# A nanobody against the cellobiose-specific PTS component IIB

A glycine, flanked by a tyrosine and a pair of methionines, left a stretch of backbone accessible among bulky side chains on the target, the cellobiose-specific component IIB of a bacterial phosphotransferase system (PTS). All structures and binding outcomes described here came from calculation, not experiment.

Target sequence: MTKIVLVCSAGMSTSLLMNKMEEYAQTIHLDLDVVAYPIAEVNEKGQDADVVFLGPQVRFNLNKVQQAFPDKPVEAINIQDYGMMNGKNVVKHALELLEKNRG

Starting nanobody (VHH): QVQLQESGGGLVQPGGSLRLSCAASGFILRDYIMSWVRQAPGEGREWVSGIVPGTDLKDYADSVKGRFTIARDNVKNTLYLLMDSLKSDDTAVYYCAKLPSEDEEVPESEIHSWGQGTQVTVSS

Computed backbone of the complex, before any changes:
Amino acid sequence: MTKIVLVCSAGMSTSLLMNKMEEYAQTIHLDLDVVAYPIAEVNEKGQDADVVFLGPQVRFNLNKVQQAFPDKPVEAINIQDYGMMNGKNVVKHALELLEKNRG
Amino acid sequence: QVQLQESGGGLVQPGGSLRLSCAASGFILRDYIMSWVRQAPGEGREWVSGIVPGTDLKDYADSVKGRFTIARDNVKNTLYLLMDSLKSDDTAVYYCAKLPSEDEEVPESEIHSWGQGTQVTVSS
């Protein structure tokens, strides 16, 4: 089970991105759990996540969230992937980060 | 009513420059993620550049990085794409696109609002 938490200001516009991420995960037989939460809940909801991704509109919070979770990958989703709803690339990047973090 | 009107395209020689404009009405452009996307004949749409509200964080596709600049004018409610060192591969219809804010509930078909596009043709 790979757990990804997406952090956003309100969460609504990320549902298509999450669907695209789940579609790709199924094609590569990845057991994926992805959920979006508001930035205000990140300290509680990010505890069990393997990777925390921030949406571009909350990117200015990146350093604070990285400080809250120093032992796991925390990154902002790039504007291209978010804007084009490229869930495949977001999942691929999460797996790359997890591989580096094990190491 | 959200409306986006692209302009500034045209025929240029390789190495030339153009400035595209996207006049926005019905919303405050600064408050939204805005992108330029292009479509060459017979191809799908390719993301070119985007800009995030607030901090003016910008990004570009690798194929245009260093040659194109995205900018906005909040007084004129207008998005720009400054294109330098144009190549034949840049020939396409260029669209500006608006994403909804994160607190809006929209159907998938309304995730992007698009203009009609402006044609850029780079040929010797």

Residues are numbered sequentially along each chain, not by an antibody scheme. In the starting model, the binder's CDR2 lay against target Pro56, Gln57, Arg59 and Ile79, and its framework Trp47 covered Ile79, Gln80 and Met84. CDR3 reached from that glycine, Gly83, to target Ser9 and Leu16. Each variant was made from and compared with the template, the best design up to that point.

## CDR3 at target Gly83 and Ser9

His112Ile gave a predicted loss. The binder's histidine had formed a hydrogen bond with the backbone of target Gly83, which an isoleucine side chain cannot do. The variant could not be placed reliably, so blaming that bond remained an inference.

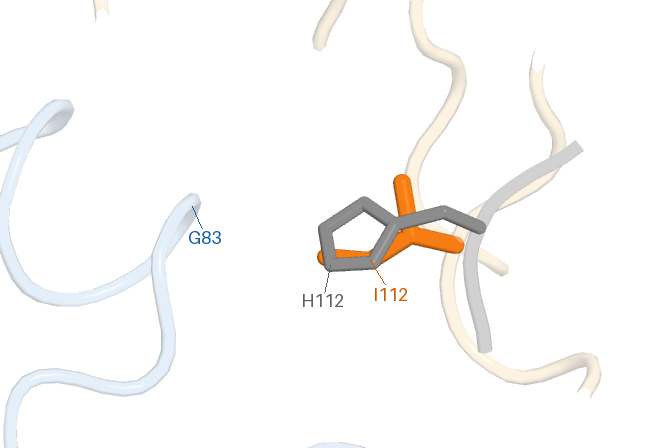
His112Ile is shown beside target Gly83, with the old side chain gray, the new one orange and the target blue. Dashes in these pictures mark polar contacts in a single prediction; the description keeps to bonds found in a majority of the models.

Glu102Pro together with His112Ile also ranked lower. Binder Glu102 had touched target Gln57 and hydrogen-bonded to the side chain and backbone of Ser9. No dependable model of the complex emerged, and the proline's share of the loss was unclear.

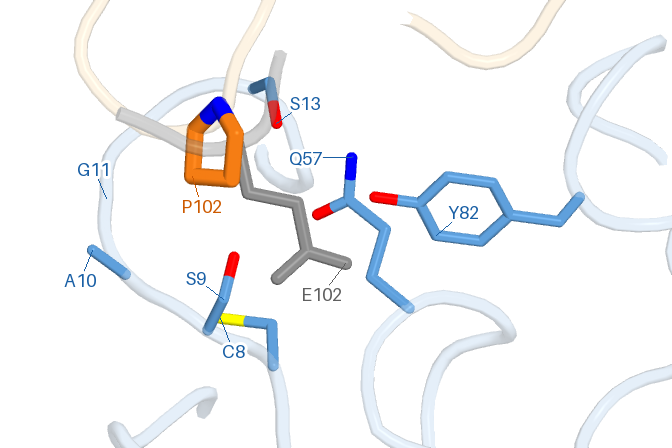
Glu102Pro is shown with target residues including Ser9, Gly11 and Gln57.

## CDR1 and CDR2 around target Pro56 and Ile79

Leu57Ala left computed binding about level, and the template was retained. Leucine had rested against target Arg59 and Ile79, whereas alanine only grazed Ile79. Those leucine contacts apparently contributed little in this pose.

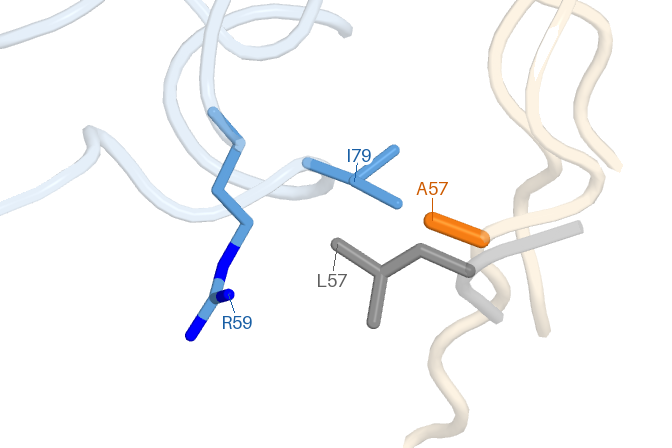
Leu57Ala is shown with target Arg59 and Ile79.

With Ile33Leu the modelled interface improved, and this variant became the template. Isoleucine had contacted target Pro56, Gln57 and Tyr82, while leucine settled against Gly83 as the nanobody shifted. Binder Val37 gained contact with target Met84, and binder Pro53 met Met12 and formed a backbone hydrogen bond to Gln57. Binder Glu102 gave up its bonds to Ser9 and its contact with Gln57. Moving the side chain's branch point thus seemed to act by reseating the whole binder.

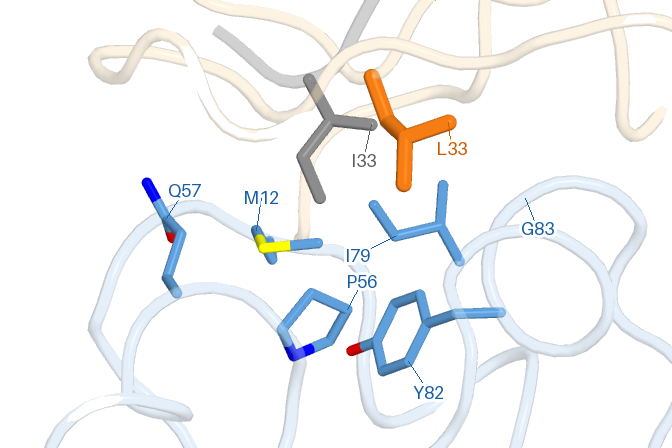
Ile33Leu is shown with target residues including Pro56, Gln57, Tyr82 and Gly83.

Val52His sent computed binding down sharply. Valine had nestled against target Pro56, Gln57 and Ile79, and the histidine variant had no trustworthy placement. A larger, polar ring probably suited this mostly nonpolar patch poorly.

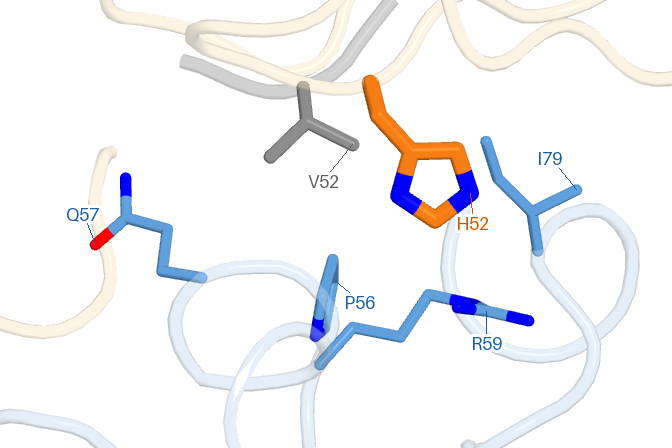
Val52His is shown with target Pro56, Gln57, Arg59 and Ile79.

Leu33Tyr was disfavored by the calculation. Tyrosine kept the contact with target Gly83, added Ile79 and Tyr82, and hydrogen-bonded to the Ile79 backbone, while binder Ile111 reached Leu16. However, binder Val37, Trp47 and Pro53 lost their respective contacts with Met84, Ile79 and Met12. The bulky ring may have gained its own contacts at its neighbors' expense.

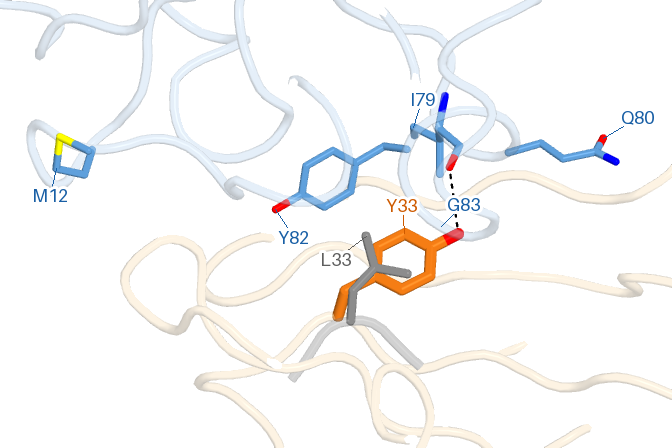
Leu33Tyr is shown with target residues including Ile79, Tyr82 and Gly83.

## The target's Leu16 helix and Pro56 loop

Ser101Lys and Glu108Asp together produced a predicted gain, and both entered the template. Lysine, like serine, only brushed target Gly11 and Ser13. Binder Glu108 had lain near the similarly charged target Glu23, whereas the shorter aspartate lightly touched Lys20. Binder Val106 also gained Leu16, and Glu102 exchanged target Ser13 for Gly11. Reduced charge repulsion was a plausible cause, but neither mutation was tested alone.

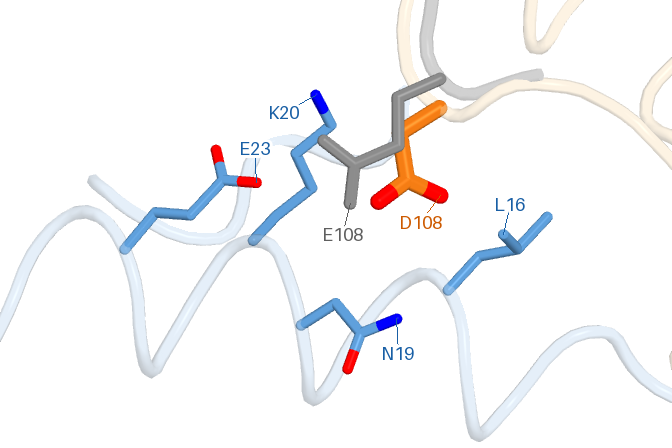
Glu108Asp is shown with target Leu16, Asn19, Lys20 and Glu23.

Asp108Ile ranked lower than this new template. The aspartate's light contact with target Lys20 gave way to no lasting contact at all, and binder Val106 left Leu16. A hydrocarbon side chain presumably had little to offer this charged part of the helix.

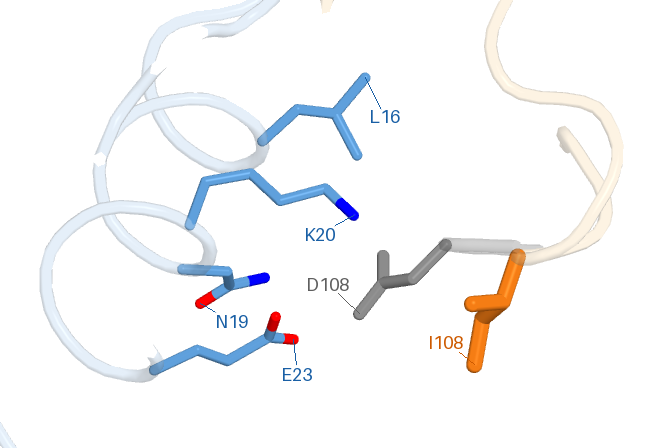
Asp108Ile is shown with target Leu16, Asn19, Lys20 and Glu23.

Val52Asn brought a large predicted loss. Valine's fit against target Pro56, Gln57 and Ile79 was replaced by an uncertain binding arrangement. Because asparagine is close to valine in size, polarity or shape seemed a likelier cause than bulk.

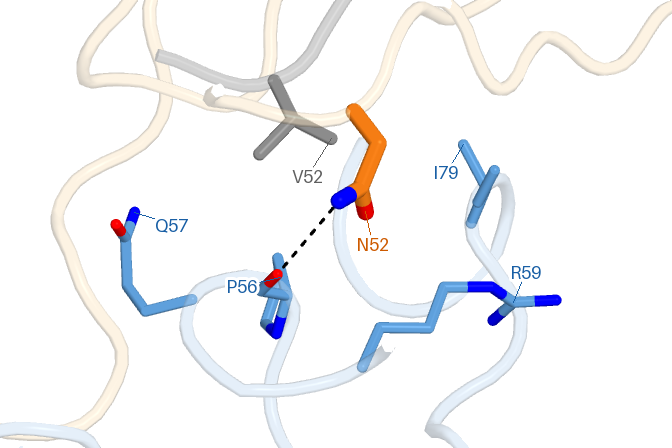
Val52Asn is shown with target Pro56, Gln57, Arg59 and Ile79.

The calculation strongly disfavored Val52Ser as well, again without settling on a pose. Serine was unlikely to crowd target Pro56 or Ile79, which suggested that the patch needed valine's nonpolar surface.

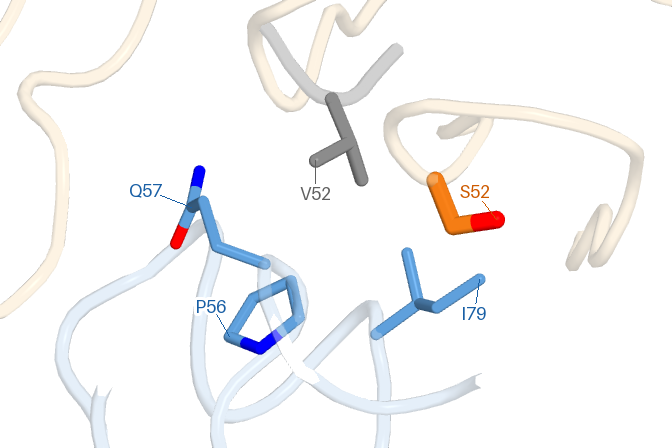
Val52Ser is shown with target Pro56, Gln57 and Ile79.

Ile111Pro ranked higher and was carried into the template. Isoleucine had leaned on target Met85, whereas proline lay against Leu16, which binder Val106 no longer touched. Proline's ring offers nonpolar surface and restricts the backbone, and either property may have helped seat CDR3 on the helix.

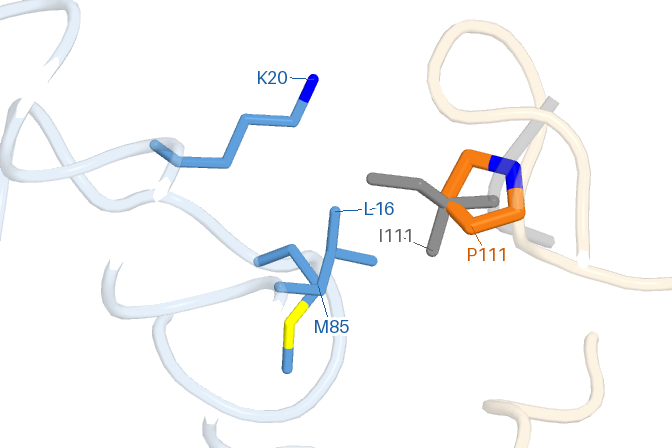
Ile111Pro is shown with target Leu16, Lys20 and Met85.

With Val52Arg, computed binding fell steeply, and no reliable complex was obtained. A long cationic side chain was probably a poor substitute for valine against target Pro56 and Ile79, particularly with target Arg59 nearby.

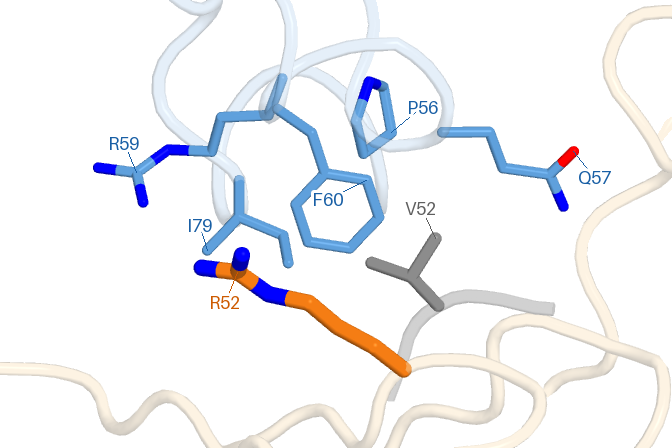
Val52Arg is shown with target Pro56, Gln57, Arg59, Phe60 and Ile79.

Pro53Lys made the modelled interface deteriorate markedly. Lysine still touched target Gln57 but lacked proline's backbone hydrogen bond to it, and binder Pro111 lost Leu16. Proline may have held CDR2 in the shape that this bond required.

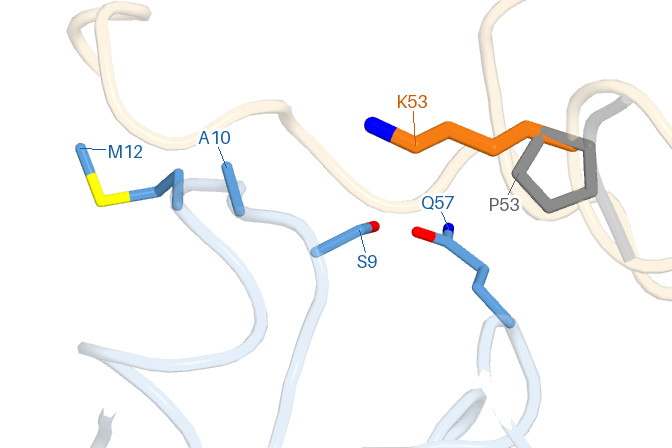
Pro53Lys is shown with target Ser9, Ala10, Met12 and Gln57.

## CDR3 at the target's Gly11 loop

Glu102Ser caused a large predicted loss. In the template, the glutamate now hydrogen-bonded to the backbone of target Thr14 and Ser15 and to the Ser15 side chain, while its own backbone bonded to that of Gly11. Serine merely skimmed Gly11, Met12 and Ser13. Binder Lys101 and Val106 gained contacts, but Leu57 lost target Pro56 and Pro111 lost Leu16. Backbone amides at the start of a helix commonly welcome an anion, and serine probably lacked both the charge and the reach.

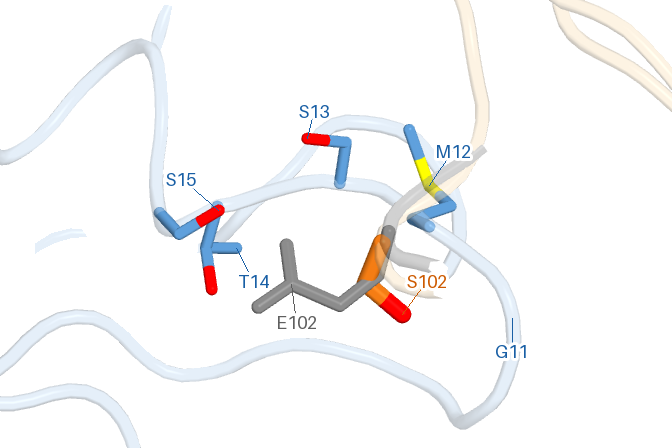
Glu102Ser is shown with target Gly11 through Ser15.

Glu102Pro, this time alone, ranked far lower. Proline lay against target Gly11, Met12 and Ser13 but made none of the glutamate's hydrogen bonds, and binder Leu57 again lost Pro56. Nonpolar contact apparently could not replace the polar network.

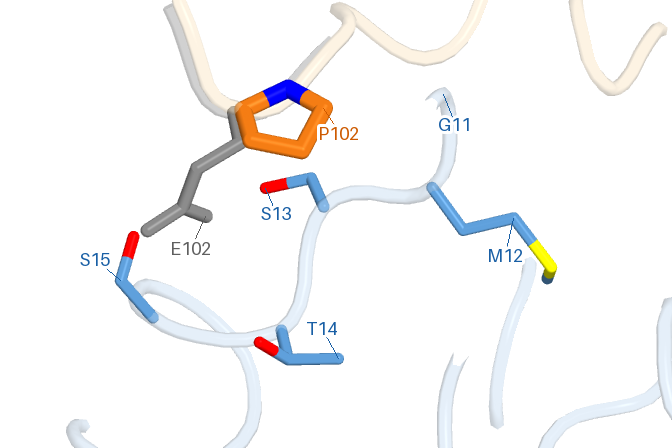
Glu102Pro is shown with target Gly11 through Ser15.

## CDR3 along target Tyr82 to Met85

Computed binding went down with Leu99Met. Methionine kept leucine's contacts with target Tyr82, Gly83 and Met85 and added Ser13. Binder Pro100 gained Met85, while Glu102 moved from Gly11 to Ser13 and Pro111 from Leu16 to Met85. The longer, more flexible side chain may have drawn CDR3 into a less suitable arrangement.

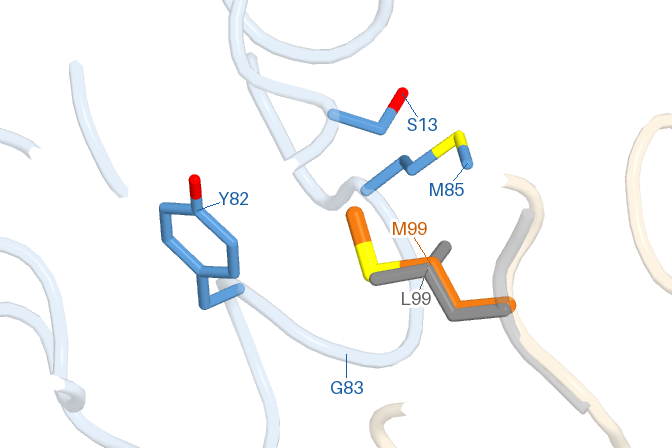
Leu99Met is shown with target Ser13, Tyr82, Gly83 and Met85.

His112Tyr was heavily disfavored by the calculation. Histidine had bonded to the backbone of target Gly83 and touched Met84, and tyrosine extended the bonding to the backbones of Met84 and Met85. Binder Pro53 gained Met12, while Glu102 lost its packing against Gly11. These contacts did not explain so large a loss.

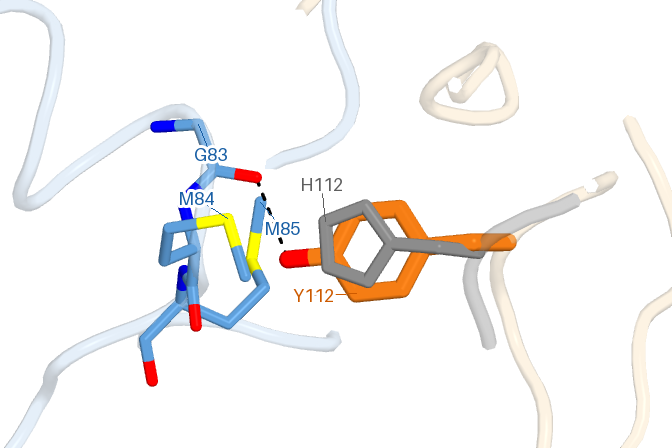
His112Tyr is shown with target Gly83, Met84 and Met85.

## The whole interface

The best design carried Ile33Leu, Ser101Lys, Glu108Asp and Ile111Pro. It ranked far higher than the starting nanobody, although its interface was predicted with only moderate confidence.

Final sequence: QVQLQESGGGLVQPGGSLRLSCAASGFILRDYLMSWVRQAPGEGREWVSGIVPGTDLKDYADSVKGRFTIARDNVKNTLYLLMDSLKSDDTAVYYCAKLPKEDEEVPDSEPHSWGQGTQVTVSS

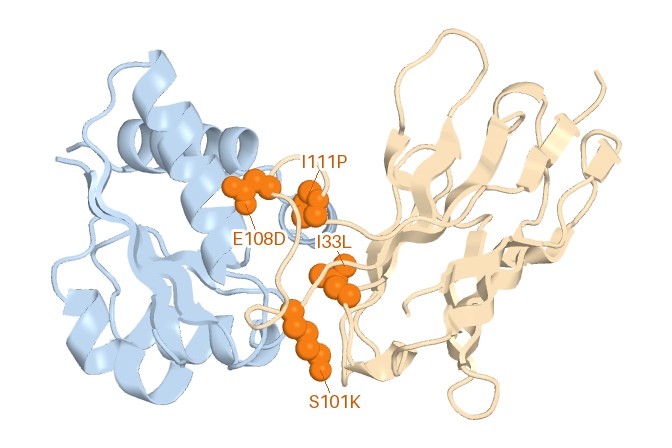
The final complex is shown with the target pale blue, the binder pale orange and the side chains that differ from the start as orange spheres.

The predictions favored a binder with compact nonpolar side chains over the target's Pro56 and Ile79 to Met85 surface. These included valine at binder position 52 and leucines at 33 and 99, alongside framework Val37 and Trp47, whose contributions were untested. Position 57 tolerated alanine in the starting pose.

The favored polar contacts came from binder Glu102 at target Thr14 and Ser15, His112 at the Gly83 backbone, and the backbone of Pro53 at Gln57. Along the target's Leu16 helix, the calculations preferred proline at 111 and aspartate at 108, the latter introduced together with Lys101.

The predictions weighed most heavily against polar or charged residues at 52, lysine at 53, serine or proline at 102, and tyrosine at 112. They also disfavored isoleucine at 108 or 112, as well as tyrosine at 33 and methionine at 99, where added local contacts came with losses elsewhere in the interface.